# Nanobody mutations at the interface with SdhE

## Sequences and site

Target, FAD assembly factor SdhE from Robiginitomaculum sp.: MPEIEKAKRIKKLMHRSGYRGFKEVDLILGGFAKAHAAELSETEFSQFETLLEEKDHDIFDWITGAQPTPSEFDTPLFSKLCSFTPDILK

Starting nanobody (VHH), numbered sequentially along the chain: DVQLVESGGGLVQAGGSLRLSCAASGFTGRDVLMYWGRQAPGKGREWVSGINYDGSYTAYASSVKGRFTISRDNAKNTLYLQMNNLKPEDTALYYCVKVDRVRVPSTGVPRLRGYWGQGTQVTVSS

The predicted pose of the binder on its target:
């Protein structure tokens, strides 16, 4: 992916991750994107983009174990996400 | 395990106030976050307000900001929601959630674990 197109895609990802309306999900997804987006593989990046199409409460249920993660989203990216805790929530 | 029991709901006229409580019991180690959600009939869940353990972080949904106040008393393991200037659109089942940071026993990897209460009904008549 060309560097300019990657930078634009990362910027869009950070916006989509951090401005969703469920504040704690914003902190987790936005914080994860800020910390890791530049180092994600293309596969991981695409997995993250696909996850962001889902409803915030569903994503949070999966992260917190309230509901099983669908196999579609049970990916190496999601494992990294589940291990992430933003500093403000520590 | 952690159990959460909400109370303080009821029927109130528009413009009125209610204070919700959520008592946590069982093994209640230090949480990362507690929050209030609500669900109106025929609608999806809506996040309302959250607070971290020491209260240094609080946040509110735009629909309730300025009218609702979240607080907690860690000595009593209790979360509160003071709801003022209630409107009919605030009618919902209100539930509390406690989110802990735990480690997976087999790997030691940290993760979040959520616990939910059953909810308390708030009905605001016009």
């Amino acid at each position: 992916m060309p560097e300019i197109e990657k930078a634009k895609r990362i910027k869009k990802l950070m916006h989509r991750s951090g401005y969703r309306g469920f504040k704690e999900v914003d902190l987790i997804l936005g914080g994860f994107a800020k910390a890791h987006a530049a180092e994600l593989s293309e596969t991981e990046f695409s997995q993250f983009e696909t996850l962001l199409e889902e409803k915030d409460h569903d994503i949070f249920d999966w992260i917190t174990g309230a509901q099983p993660t669908p196999s579609e989203f049970d990916t190496p990216l999601f494992s990294k996400l589940c291990s992430f805790t933003p500093d403000i929530l520590k | 395990d952690v159990q959460l029991v909400e109370s303080g709901g009821g029927l109130v006229q528009a413009g009125g106030s209610l204070r919700l409580s959520c008592a946590a019991s069982g093994f209640t180690g230090r949480d990362v976050l507690m929050y209030w959600g609500r669900q109106a009939p025929g609608k999806g869940r809506e996040w309302v307000s959250g607070i971290n353990y020491d209260g240094s972080y609080t946040a509110y949904a735009s629909s309730v900001k300025g009218r609702f106040t979240i607080s907690r008393d860690n000595a009593k393991n209790t979360l509160y929601l003071q709801m003022n200037n209630l409107k009919p659109e605030d009618t919902a089942l209100y539930y509390c959630v406690k989110v802990d940071r735990v480690r997976v026993p087999s790997t030691g990897v940290p993760r979040l674990r959520g616990y939910w209460g059953q909810g308390t009904q708030v009905t605001v008549s016009s």

The site on the target comprised Gly21–Ile28, His57–Ala66 and Cys82–Lys90. Initially, nanobody Trp47 lay against target Phe22, Lys23 and Glu24, nanobody Tyr35 and Val99 met target Phe60, and nanobody Arg45 formed a salt bridge with target Asp61.

All structures and binding effects were predicted from computer-generated interfaces rather than measured. Every variant was made from, and compared with, the incumbent, the best nanobody up to that point.

## CDR1 and CDR2 near target Glu24 and Leu27

With p.Tyr57Glu in CDR2, predicted binding deteriorated sharply relative to the starting design. The tyrosine had packed against target Leu27 and Ile88, whereas the variant could not be placed reliably. Exchanging an aromatic ring for a charge probably suited this hydrophobic patch poorly.

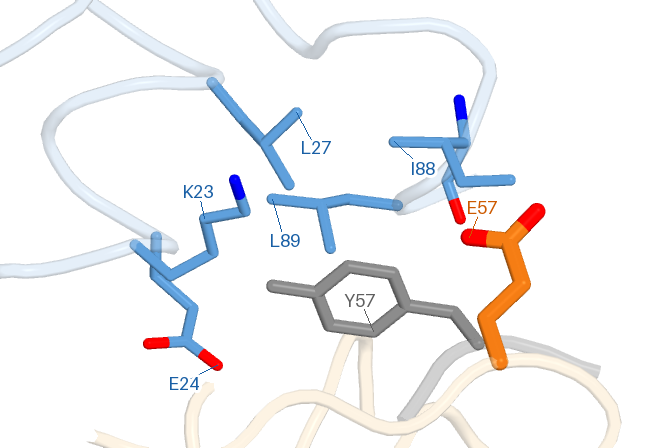
Mutation p.Tyr57Glu, laid onto the earlier pose near target Leu27 and Ile88, with the old side chain gray, the new one orange and target residues blue. Each close-up shows one of several predicted models, with close polar atoms joined by dashes; the text follows the consensus of the predictions, so the two can differ.

Computationally, the variant carrying p.Leu33Glu in CDR1 and p.Arg101Gln in CDR3 bound far less well than the incumbent. Leu33 had rested on target Glu24 and Leu89, while Arg101 only grazed target Thr85. No dependable complex emerged. Repulsion from target Glu24 was plausible, but the mutations were not separated.

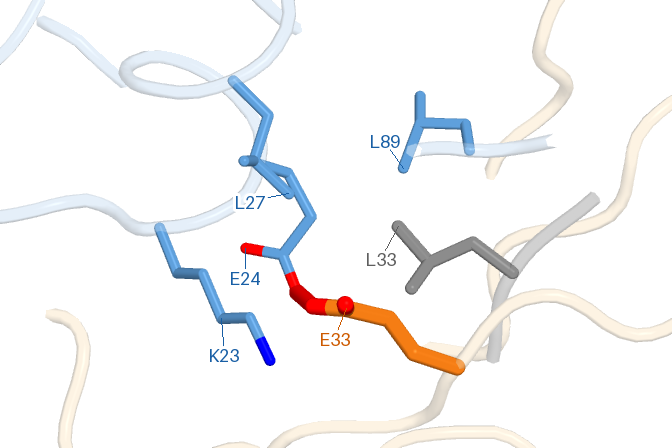
Mutation p.Leu33Glu beside target Glu24 and Leu89.

## CDR3 near target Phe60–Thr64 and Cys82–Thr85, and position 50 of CDR2

The CDR3 mutation p.Pro110Leu seemed not to matter for predicted binding. Proline and leucine alike only skimmed target Cys82 and Ser83, and the mutation was not kept.

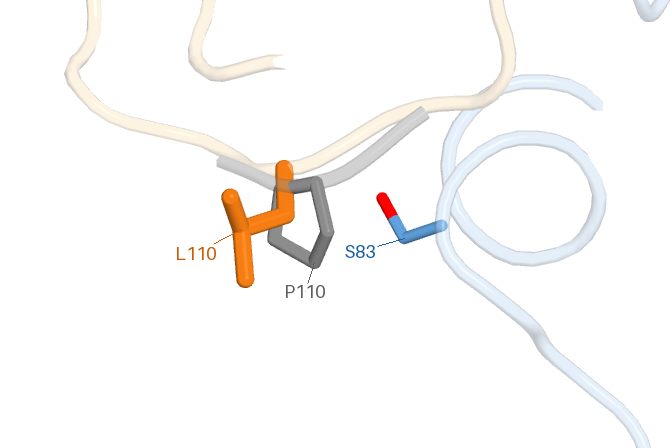
Mutation p.Pro110Leu near target Ser83.

With p.Leu112Tyr in CDR3, the target was predicted to be held more tightly. Leucine had made only glancing contacts, whereas tyrosine packed against target Ile28, Ile63 and Thr64 and hydrogen-bonded to the backbone of target Phe84. Its longer, polar-tipped ring apparently suited a hydrophobic recess edged by exposed backbone. Nanobody Arg101 also gained hydrogen bonds to the backbone of target Cys82 and Ser83, although nanobody Val32 left target Leu89. This variant became the incumbent.

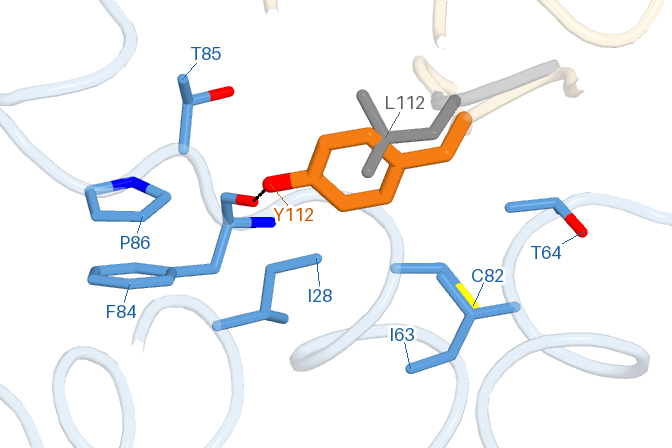
Mutation p.Leu112Tyr among target Ile28, Ile63, Thr64 and Phe84.

Modeled together, p.Gly50Tyr in CDR2 and p.Pro110Lys appeared to impair binding severely. Gly50 had lain just within reach of target Glu24, and Pro110 at the margin of target Cys82 and Ser83. The variant had no trustworthy pose. A ring may not have fitted in glycine's place, though lysine could also have contributed.

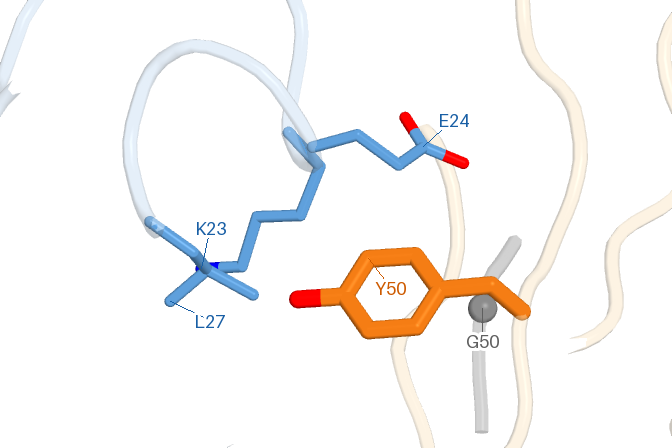
Mutation p.Gly50Tyr near target Lys23, Glu24 and Leu27.

Predicted binding after p.Arg101Leu and p.Tyr112Leu was much weaker, and the complex could not be modeled with confidence. The pair removed the arginine that hydrogen-bonded to target Cys82, Ser83 and Thr85, along with the ring packed against target Ile28, Ile63 and Thr64. Leucine side chains cannot form hydrogen bonds, so both losses may have mattered.

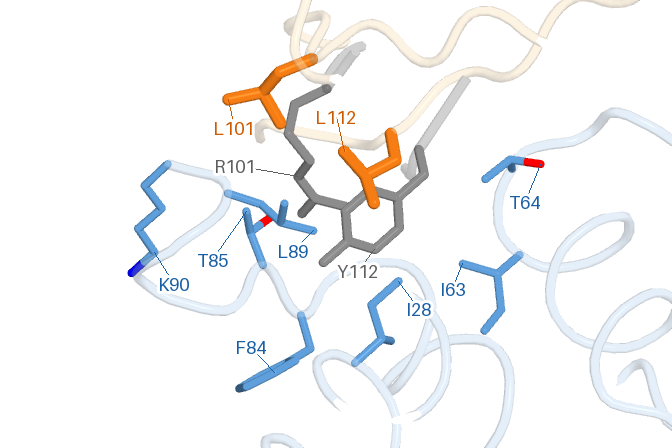
Mutations p.Tyr112Leu and p.Arg101Leu with target Ile28, Ile63, Thr64, Phe84 and Thr85.

For p.Val99Ala in CDR3, computed binding declined. Valine had packed on target Phe60, which the shorter alanine scarcely reached. New contact between nanobody Tyr112 and target Cys82 apparently did not make up for the lost hydrophobic cover.

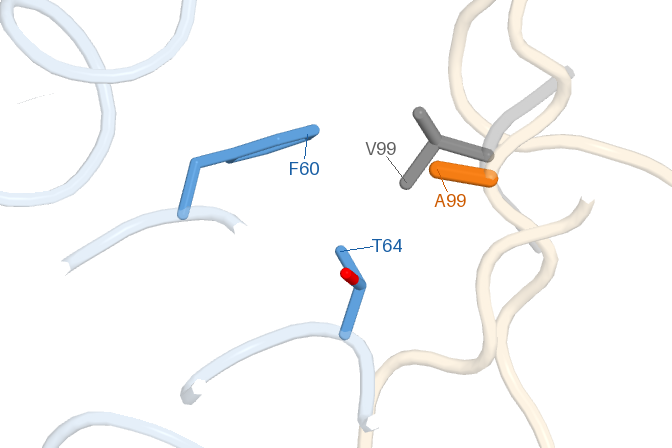
Mutation p.Val99Ala opposite target Phe60 and Thr64.

In the model, the nanobody carrying p.Tyr112Val compared unfavorably with the incumbent. Valine merely brushed target Ile63 and Thr64, giving up tyrosine's packing and its bond to target Phe84. Nanobody Arg101 also lost its bonds to the target backbone. Despite gains elsewhere, a short hydrophobic side chain seemed insufficient here.

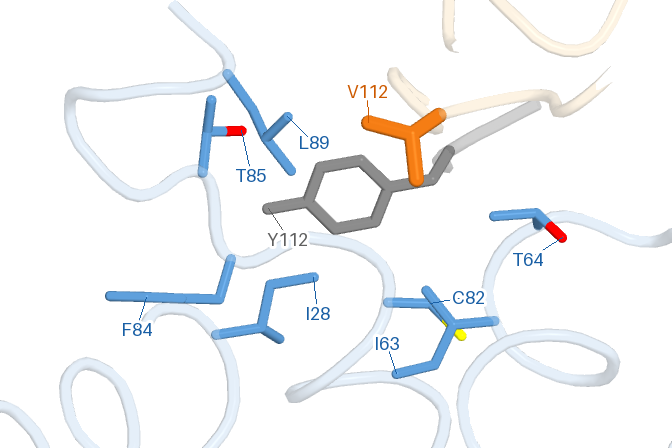
Mutation p.Tyr112Val with target Ile28, Ile63, Thr64 and Phe84.

The combination of p.Gly50Tyr and p.Arg111Phe seemed to hurt predicted binding badly. Arg111, in CDR3, had packed on target Cys82, and the variant yielded no credible arrangement. This second setback with Tyr50 was consistent with crowding near target Glu24, but that mutation was never examined alone.

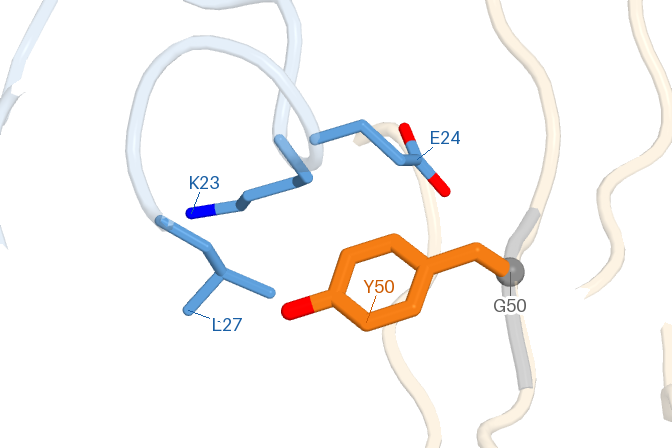
Mutation p.Gly50Tyr, laid onto the earlier pose near target Lys23, Glu24 and Leu27.

With p.Pro110Glu and p.Gly114Ala in CDR3, the target was expected to be held about equally tightly. Glutamate, like proline, stayed peripheral to target Cys82 and Ser83. At position 114, packing against target Thr64 replaced a backbone-to-backbone hydrogen bond with it, perhaps an even trade. New contacts with target Leu89 and Lys90 brought no evident advantage, and neither mutation was retained.

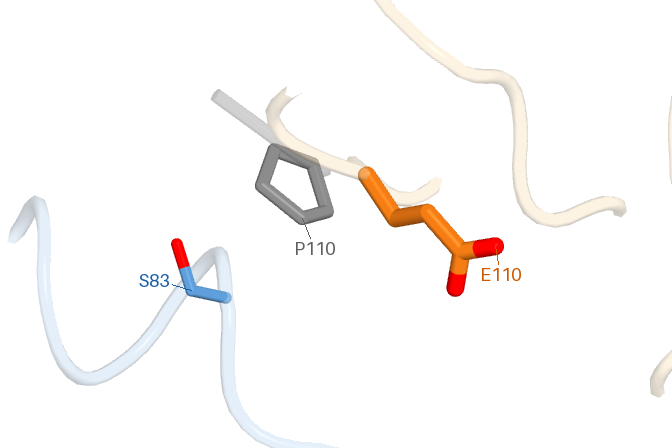
Mutation p.Pro110Glu near target Ser83.

When p.Pro110Ser and p.Tyr112His were modeled, binding appeared greatly impaired and the pose was unresolved. Histidine, smaller and more polar than tyrosine, may have failed to reproduce its packing on target Ile28 and Ile63 and its bond to target Phe84. Earlier tolerance at position 110 supported that reading without proving it.

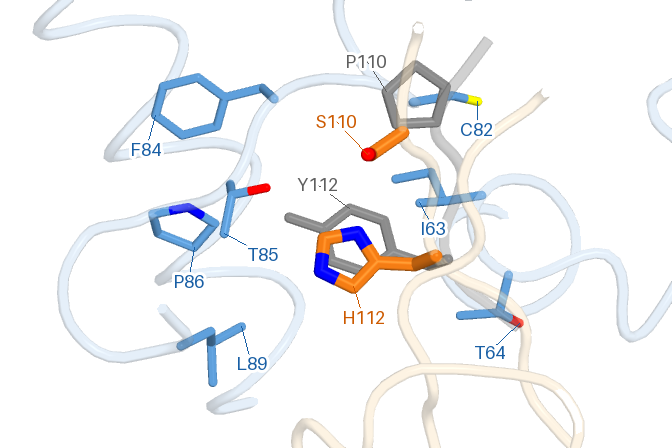
Mutations p.Tyr112His and p.Pro110Ser with target Ile63, Thr64, Cys82 and Phe84.

Computed binding after p.Arg101Leu alone was weaker. Leucine packed on target Thr85 but lost arginine's hydrogen bonds to that residue and to the backbone of target Cys82 and Ser83. This stretch seemed to favor a long hydrogen-bond donor.

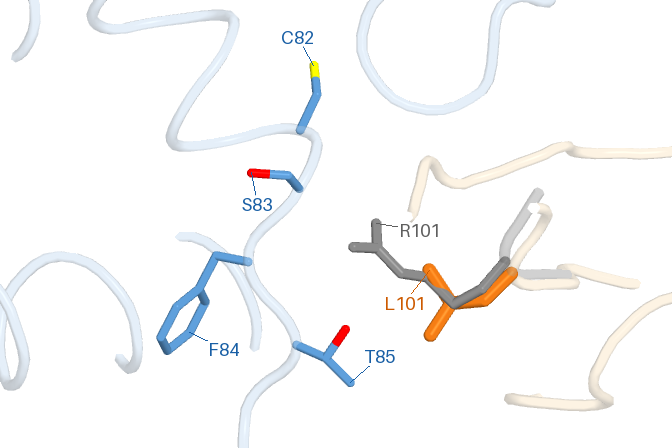
Mutation p.Arg101Leu along target Cys82–Thr85.

For p.Val109Asn in CDR3, predicted binding persisted essentially unchanged. Both residues had only marginal contact with target Ser83, which probably made polarity unimportant. The incumbent stood.

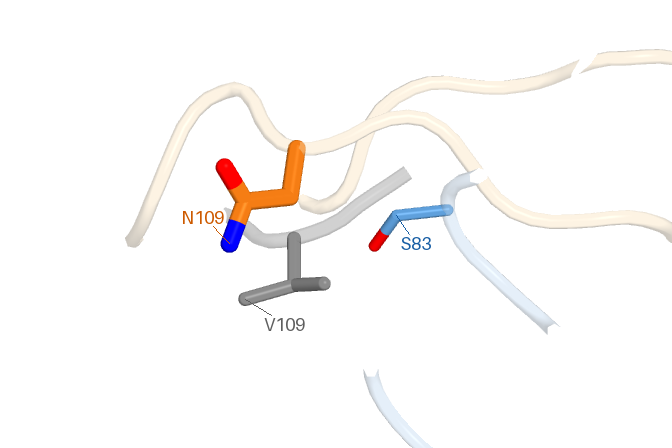
Mutation p.Val109Asn near target Ser83.

## The surface around target Glu24 and Phe60, and the CDR3 edge

Computationally, the nanobody carrying p.Leu33Phe bound far better than the incumbent. Phenylalanine kept leucine's contacts with target Glu24 and Leu89 and also reached target Phe60, so the larger ring plausibly bridged the hydrophobic surfaces. Nanobody Tyr57 gained packing and a hydrogen bond with target Glu24 as nanobody Tyr35 withdrew from it, and nanobody Val32 returned to target Leu89. The mutation was carried forward.

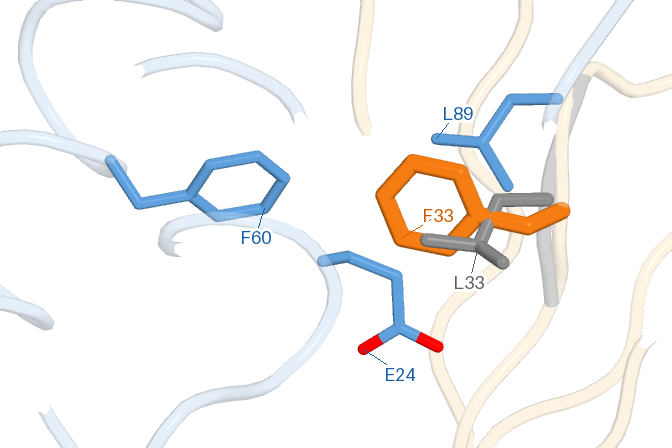
Mutation p.Leu33Phe among target Glu24, Phe60 and Leu89.

On this background, p.Arg101Leu seemed to hurt predicted binding once more. Hydrogen bonds to target Thr85 and the backbone of target Ser83 gave way to packing on Thr85, and nanobody Tyr57 lost its hold on target Glu24 and Leu89. Hydrophobic contact again appeared a poor substitute for arginine's polar interactions.

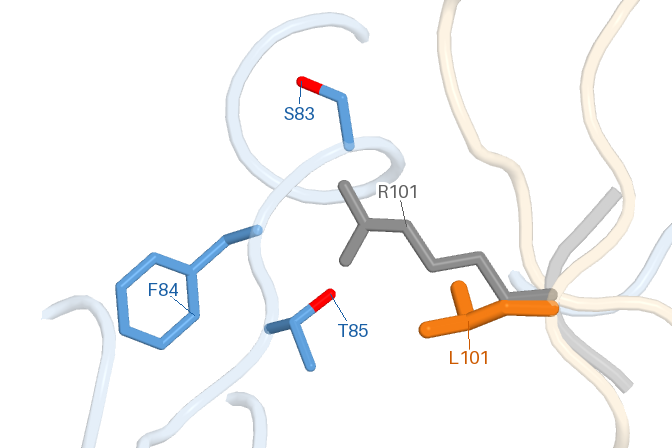
Mutation p.Arg101Leu beside target Ser83, Phe84 and Thr85.

With p.Pro110Glu and p.Tyr112Leu, the target was predicted to be held more weakly. Position 110 kept the backbone hydrogen bond it now made to target Ser83. Leu112 packed on target Ile63 and formed a backbone bond with target Cys82, but lost tyrosine's contacts with target Ile28, Thr64 and Phe84. The ring's removal was the likelier cause, since leucine had been the poorer choice here before.

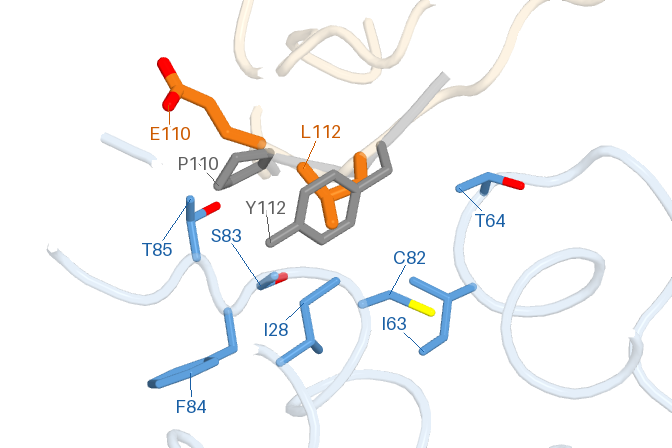
Mutations p.Tyr112Leu and p.Pro110Glu with target Ile28, Ile63, Thr64 and Cys82–Thr85.

As modeled, p.Pro110Val appeared to leave binding unaffected and was not adopted. The hydrogen bond to target Ser83 survived, presumably because it came from the nanobody backbone rather than the side chain.

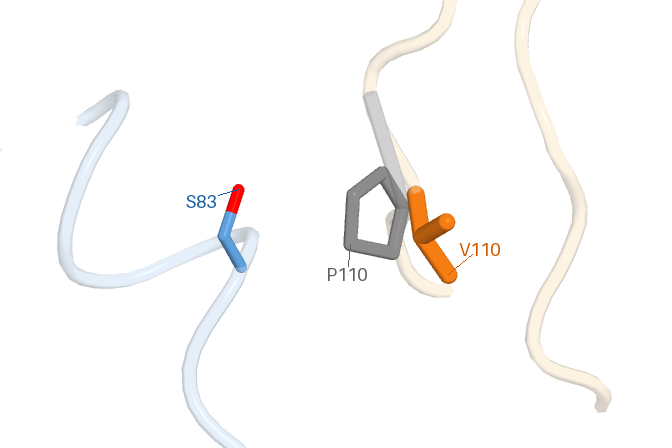
Mutation p.Pro110Val beside target Ser83.

Predicted binding after p.Tyr35Ile in CDR1 and p.Gly55Arg in CDR2 was stronger. Isoleucine preserved tyrosine's packing on target Phe22 and Phe60 and added target Glu24, while position 55 had no persistent target contact before or after. Nanobody Val97 and Trp116 gained contact with target Phe60, and nanobody Val99 with target Thr64. The smaller isoleucine may have let the surfaces settle together, but its effect was not isolated. Both mutations were kept.

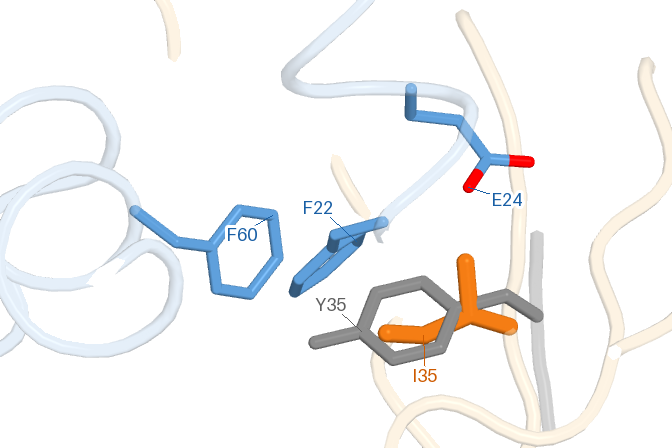
Mutation p.Tyr35Ile against target Phe22, Glu24 and Phe60.

## The resulting interface

The best design carried p.Leu33Phe, p.Tyr35Ile, p.Gly55Arg and p.Leu112Tyr. Its interface was modeled with confidence, and its predicted binding far exceeded that of the starting nanobody.

Final nanobody: DVQLVESGGGLVQAGGSLRLSCAASGFTGRDVFMIWGRQAPGKGREWVSGINYDRSYTAYASSVKGRFTISRDNAKNTLYLQMNNLKPEDTALYYCVKVDRVRVPSTGVPRYRGYWGQGTQVTVSS

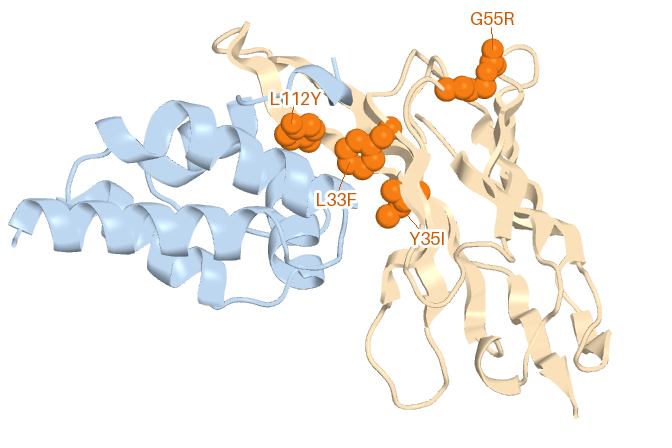
The whole final complex, with the target pale blue, the nanobody pale orange and side chains that differ from the start as orange spheres.

The predictions favored hydrophobic cover of target Phe60, provided by phenylalanine at nanobody position 33, valine rather than alanine at 99, and isoleucine at 35, the last tested only alongside Arg55. They favored tyrosine at 112 to reach target Ile28, Ile63, Thr64 and the Phe84 backbone, arginine at 101 to hydrogen-bond around target Thr85, and tyrosine at 57 over target Leu27 and Ile88. Nanobody Arg45 and Trp47 also contributed contacts but were never varied, while positions 109 and 110 tolerated the single substitutions tried.

The models argued against glutamate at 57, leucine at 101 and smaller side chains at 99 or 112. Glutamate at 33 and tyrosine at 50 were also disfavored, with less certainty, because each appeared only alongside another mutation.